# Minibinder variants against a RelE/ParE family toxin

The target was a type II toxin-antitoxin system RelE/ParE family toxin from Burkholderiales.

Target sequence: MRLAITPLAEQDLESIADYIAQDNPARAVTFIHDLRGQCERLVLNPPGYRLRPELGDDIRSCAYGRYVIFFVATPDEVIVIRILHGARDLPAVFHADEP

Starting binder: SPAADVARLRQAARTLGFQGLLEWFMDFVREYLRQSAEAPAAGASPEEAARDRRDYAALFRLFVRLHMRMPPDSERNQ

Backbone model:
Amino acid sequence: MRLAITPLAEQDLESIADYIAQDNPARAVTFIHDLRGQCERLVLNPPGYRLRPELGDDIRSCAYGRYVIFFVATPDEVIVIRILHGARDLPAVFHADEP
Amino acid sequence: SPAADVARLRQAARTLGFQGLLEWFMDFVREYLRQSAEAPAAGASPEEAARDRRDYAALFRLFVRLHMRMPPDSERNQ
């Protein structure tokens, strides 16, 4: 099973990393690395993560610090769709903006 | 120069593998921070400092993209 990241999720990560790097560039690098590690762990047991039917069919979530990783799993891969701050209005933000 | 830094980052991503790129970029970040702390005493203008921050931010965004798309080293070393 493979891990894939959508272009929109990559943009989410770039925005988060830019935010962290304003005050702590070294932490921004380690955050991205650590977040990638959590995304790889999703591959181990995708059904173990909470479904979010209010966001769409088959969308699951994983909390990661102040952020939430949103993904779907197919037989062949885990696809990370969005990475968003947990305090945001998730239905509105989840479906917002293409890159 | 920004173009040279981009070329070096892209070459590191092609040659060093997943963990190697991370370590390379952490060293780059540490050197950037050291130079930035010294820049006022070395006479850098506010305009030069702002340009350097923008160039660094662009390079950081490229690192994020390359690192997230790179296969883990276990796939390279198996």

All structures and binding outcomes here were computed, and none was measured.

## Round 1: R61→Y

R61→Y vs. the starting binder, the first baseline: weaker predicted binding. In binder helix 3, R61 had rested against target E14 and D18, forming a salt bridge with D18. The tyrosine variant could not be placed reliably on the target, so the cause stayed unclear and could not simply be assigned to the missing charge. R61 stayed.

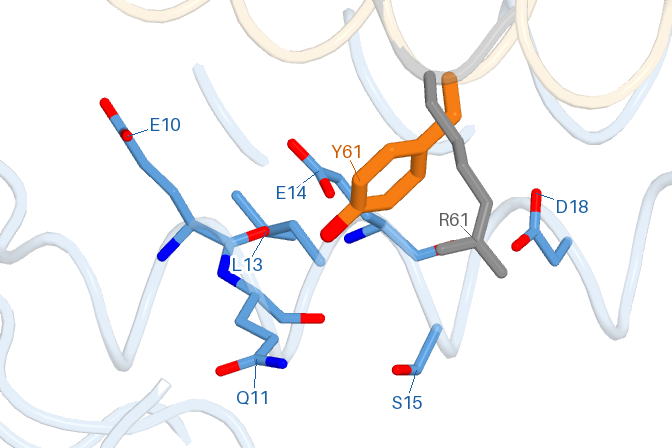
R61→Y laid onto the earlier pose near target E14 and D18, with the old side chain gray, the new one orange and target residues blue. The close-ups each come from a single predicted structure, whose polar contacts are dashed; the discussion ignores those that don't recur across predictions.

## Round 2: M70→Y

As a result of M70→Y, predicted affinity fell. M70, in the loop after binder helix 3, had made a backbone hydrogen bond to target R36. Modelling gave no dependable arrangement for the variant, leaving no new contacts to explain the drop. The baseline was unchanged.

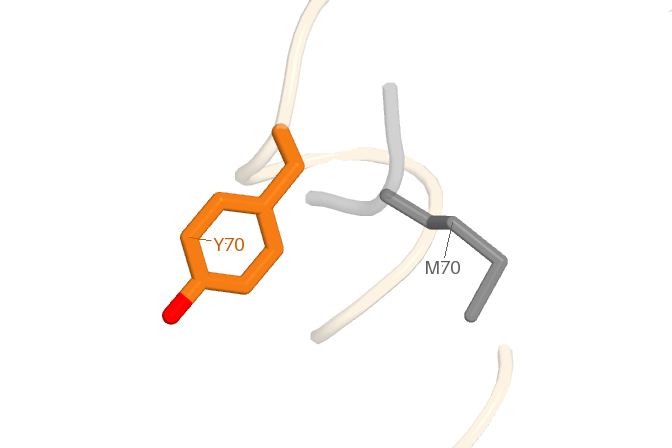
M70→Y, with no target residue close enough to be drawn.

## Round 3: L22→F

The computed verdict on L22→F was greatly improved binding. In binder helix 2, leucine had touched only target H33, whereas phenylalanine reached V29 and T30 as well. The larger ring probably covered this stretch of target helix more fully.

Elsewhere, binder Q19 gained a hydrogen bond to target H33, binder V29 replaced M26 against target A26, and binder R65 settled against target E14. The variant became the baseline.

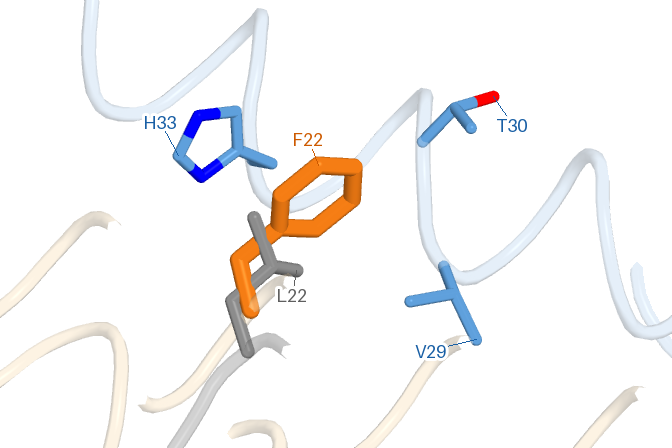
L22→F beside target V29, T30 and H33.

## Round 4: R69→H

Against the baseline, R69→H roughly tied on predicted affinity. At the end of binder helix 3, a salt bridge to target E10 became a hydrogen bond, suggesting that a polar partner was enough there. R69 was retained.

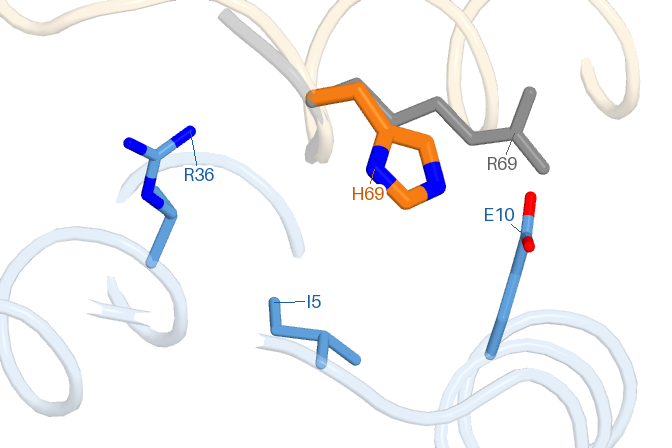
R69→H with target I5, E10 and R36.

## Round 5: F60→L

With F60→L present, modelled binding appeared enhanced. In binder helix 3, phenylalanine had met target A17, A28 and V29, while leucine kept only A17 in this model. However, binder Y56 gained a hydrogen bond to the backbone of target P25, and binder R61 and M68 picked up contacts with target E14 and I32, respectively. The smaller side chain may have let its neighbours seat better. L60 joined F22 in the baseline.

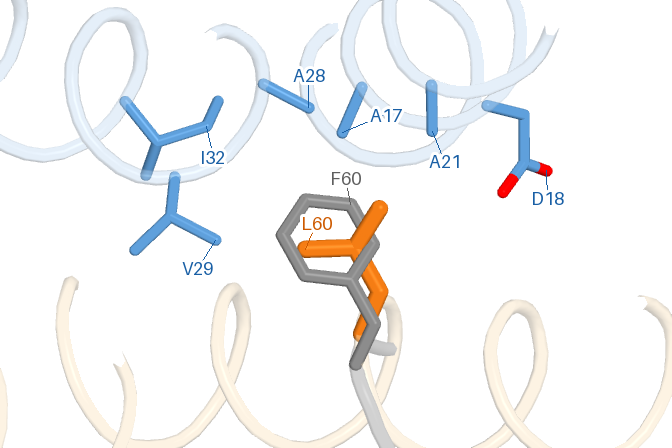
F60→L among target A17, A28, V29 and I32.

## Round 6: M26→I

The M26→I variant underperformed the baseline in predicted binding. This helix 2 position kept target V29 but traded T30 for A26, while binder F63 gained contact with target I32. Branched isoleucine may have followed the surface less well than flexible methionine, which stayed.

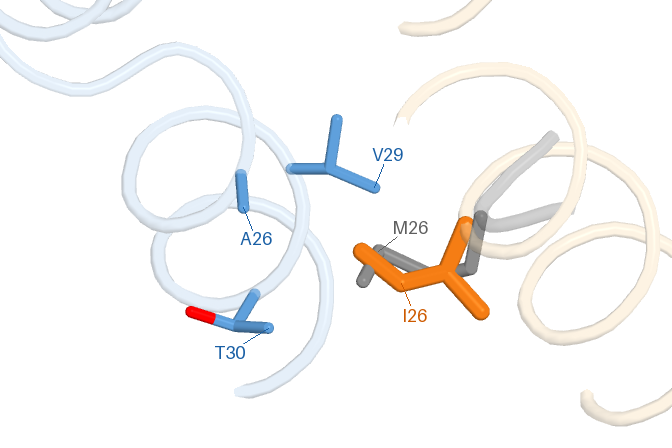
M26→I facing target A26, V29 and T30.

## Round 7: F18→P

F18→P vs. the baseline: stronger predicted binding. Phenylalanine had lain against target H33 and R36, and proline kept only R36. Binder F63 gained contact with target I32, and binder H67 packed against target R36. Binder M68 lost its contact with target I32 and its backbone hydrogen bond to R36.

Proline can suit the beginning of a helix, so it may have helped shape this early part of helix 2, though the contacts alone did not explain the gain. P18 was carried forward with F22 and L60.

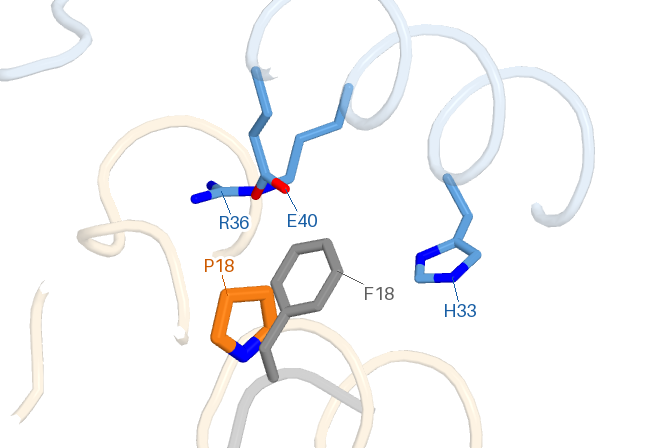
F18→P near target H33, R36 and E40.

## Round 8: M68→V

As a result of M68→V, predicted affinity was essentially neither gained nor lost. From helix 3, methionine had reached target I5, L13 and R36. The shorter valine touched E10 and L13, and binder F63 lost target I32. Keeping a hydrophobic group on target L13 may have sufficed. M68 remained.

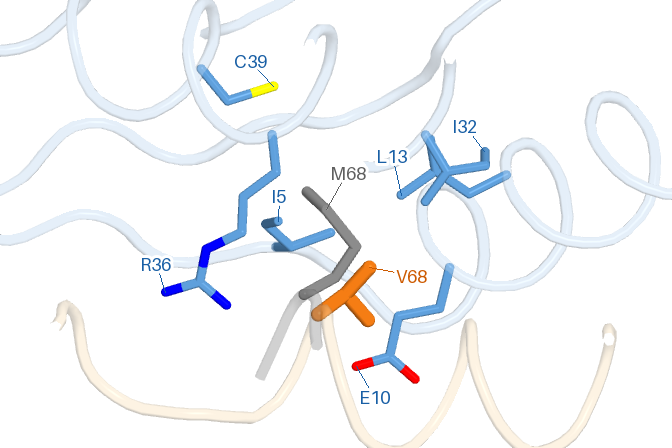
M68→V with target I5, E10, L13 and R36.

## Round 9: F63→V

The computed verdict on F63→V was much worse binding. The ring had extended from binder helix 3 to target V29 and I32, whereas valine made no consistent contact with the target. It was probably too short to cover that hydrophobic patch, and the baseline kept F63.

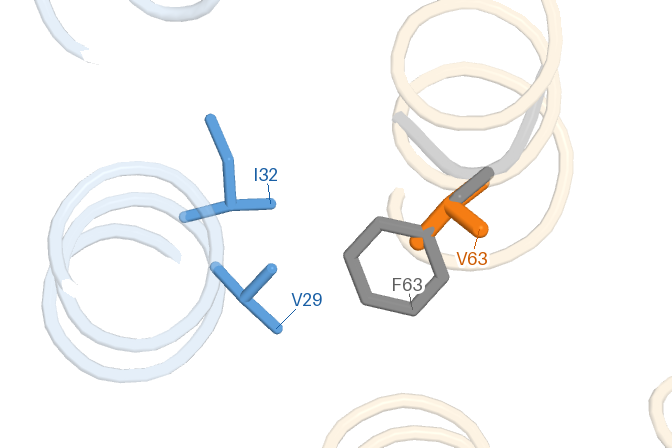
F63→V opposite target V29 and I32.

## Round 10: R69→K

Against the baseline, R69→K came out about level on predicted affinity. Lysine lost arginine's packing against target E10 but preserved the salt bridge, consistent with either positive side chain serving that glutamate. The mutation was not adopted.

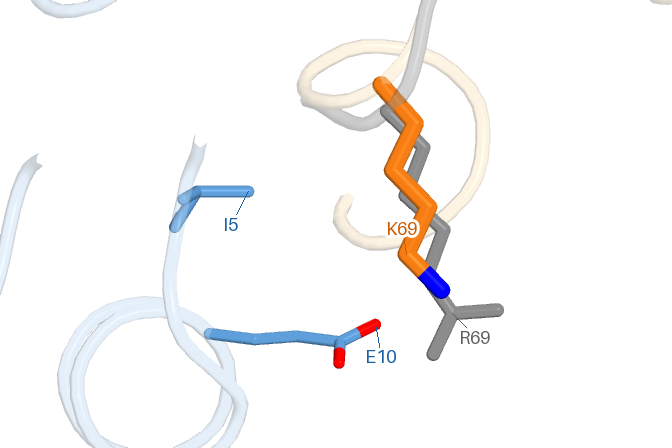
R69→K beside target I5 and E10.

## Round 11: Y32→F

In the presence of Y32→F, modelled binding appeared unaffected. Tyrosine in binder helix 2 had leaned on target P25, which phenylalanine only grazed. Neither the hydroxyl nor that close contact seemed to contribute much. Y32 stayed.

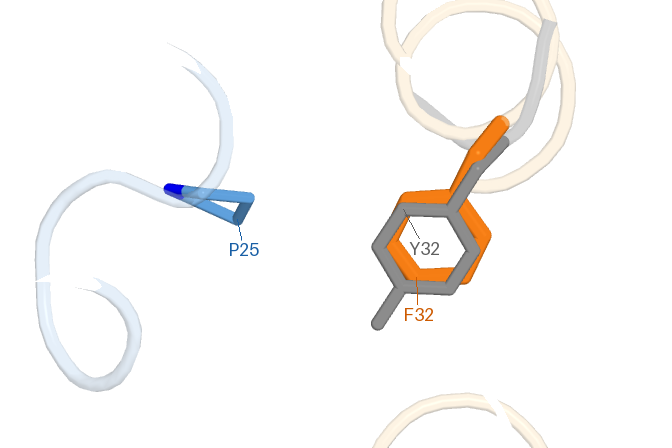
Y32→F next to target P25.

## Round 12: L33→M

The L33→M variant's predicted binding paralleled the baseline's. Methionine preserved this helix 2 position's contact with target P25 and added A26. Either hydrophobic side chain apparently served, with no evident benefit from the extra reach, so L33 remained.

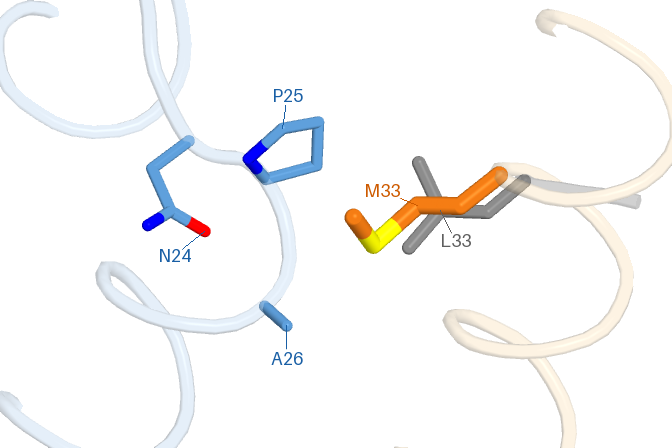
L33→M near target N24, P25 and A26.

## Round 13: L60→A

L60→A vs. the baseline: far weaker predicted binding. In the current baseline, leucine sat against target A17 and A28, while alanine touched P25 instead. Binder Y32 lost its contact with target P25, and binder Y56 lost its hydrogen bond to that residue's backbone. A methyl group probably left this space underfilled and shifted the binder, whereas phenylalanine may have crowded it. L60 was kept.

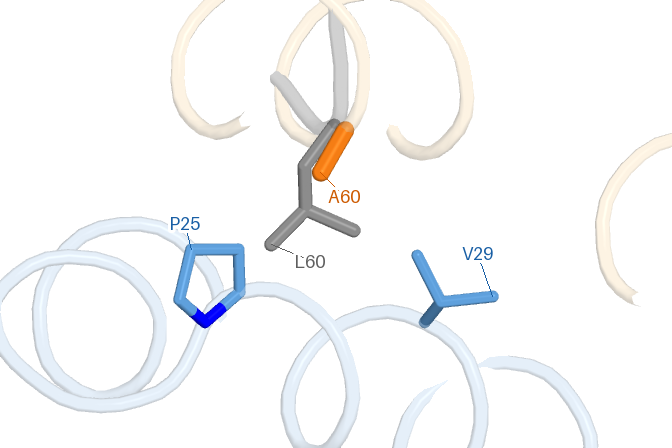
L60→A near target P25 and V29, with the old binder laid onto the new pose.

## Round 14: M70→Q

M70→Q brought no real gain or loss in predicted affinity. Glutamine maintained the loop's backbone hydrogen bond to target R36, suggesting that methionine's hydrophobicity mattered little. The baseline stood.

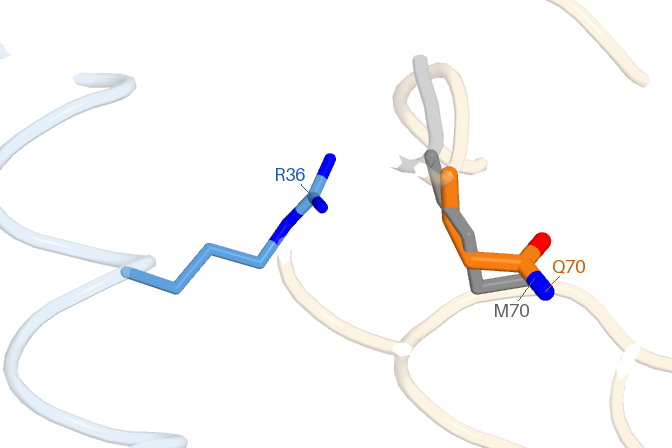
M70→Q with target R36.

## Round 15: M70→A

The computed verdict on M70→A was steady binding. Even with most of the side chain removed, the hydrogen bond to target R36 survived, as would be expected of a main-chain interaction. M70 again stayed.

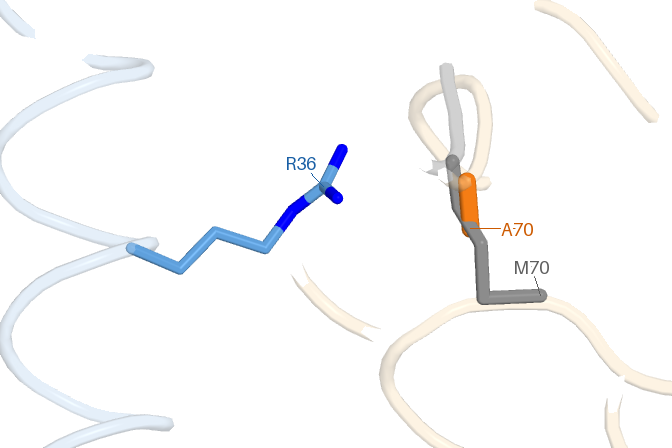
M70→A beside target R36.

## Round 16: L60→Q

Against the baseline, L60→Q roughly tied on predicted affinity. Glutamine lost target A28 but still touched A17 and hydrogen-bonded to its backbone. Binder M26 gained target A26, while the Y32 contact and Y56 hydrogen bond to target P25 disappeared, as they had with alanine. Glutamine's leucine-like size and new hydrogen bond may have compensated. L60 remained.

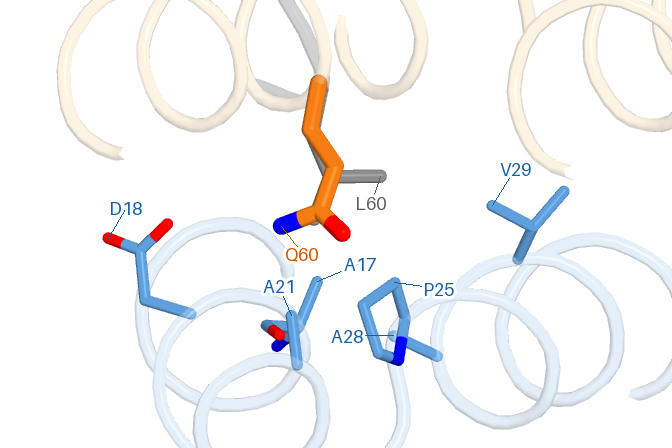
L60→Q among target A17, P25 and A28.

## Round 17: R61→A

With R61→A present, modelled binding appeared unchanged. Alanine still touched target E14 but gave up D18, including the salt bridge. That bridge therefore looked dispensable, and the result in round 1 more likely reflected difficulty accommodating tyrosine. R61 was retained.

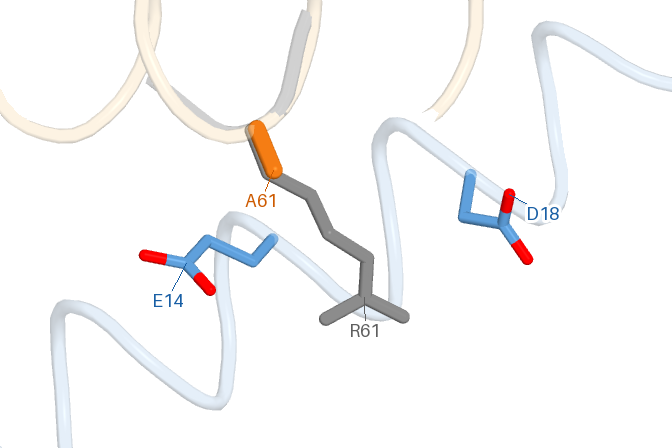
R61→A facing target E14 and D18.

## Round 18: M70→W

The M70→W variant's predicted binding was on a par with the baseline's. Tryptophan exchanged the backbone hydrogen bond for packing against target L3, R36 and C39. Binder R65 gained contact with target E10, and binder P72 lost target E40. These changes may have cancelled out, and bulk alone evidently did not explain tyrosine's earlier result. M70 stayed.

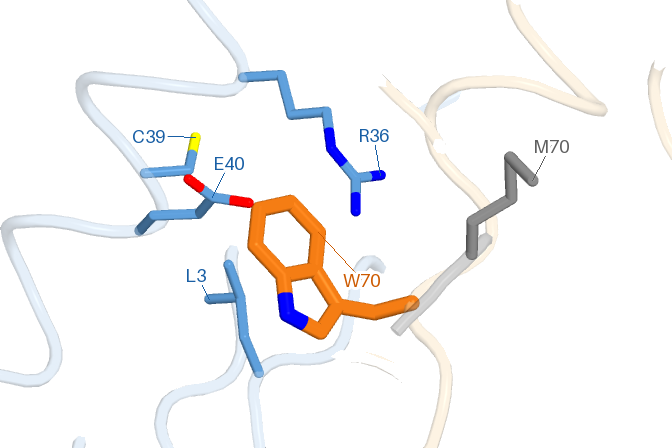
M70→W with target L3, R36, C39 and E40.

## The final design and what the target favors

The best design came from round 7 and combined F18→P, L22→F and F60→L. Its predicted binding was far better than the starting binder's, and its interface was modelled with confidence.

Final binder: SPAADVARLRQAARTLGPQGLFEWFMDFVREYLRQSAEAPAAGASPEEAARDRRDYAALLRLFVRLHMRMPPDSERNQ

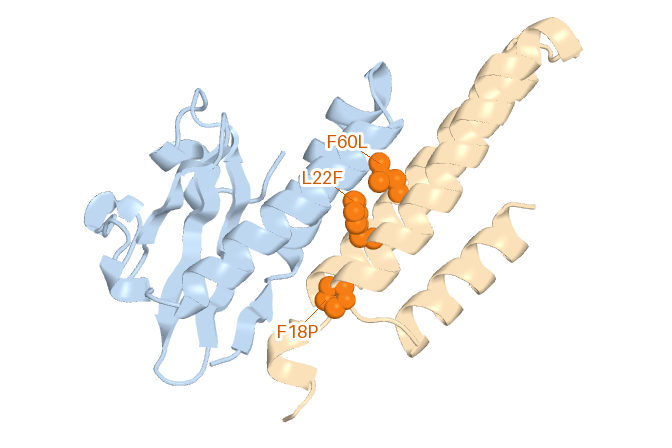
The whole final complex, with the target pale blue, the binder pale orange and side chains that differ from the start as orange spheres.

The predictions favored hydrophobic coverage of the target helix spanning V29 to H33, with phenylalanine at binder positions 22 and 63 and methionine over isoleucine at 26. Binder position 60, facing target A17, did best with a medium-sized side chain, either leucine or glutamine. At binder position 18, proline was preferred to phenylalanine.

Other binder positions were more forgiving. Position 69 accepted different polar partners for target E10, position 61 did not need its salt bridge, and 32, 33 and 68 each tolerated a hydrophobic replacement. Position 70 took side chains from alanine to tryptophan. The predictions argued against tyrosine at 61 or 70, and most strongly against shrinking 63 to valine or 60 to alanine.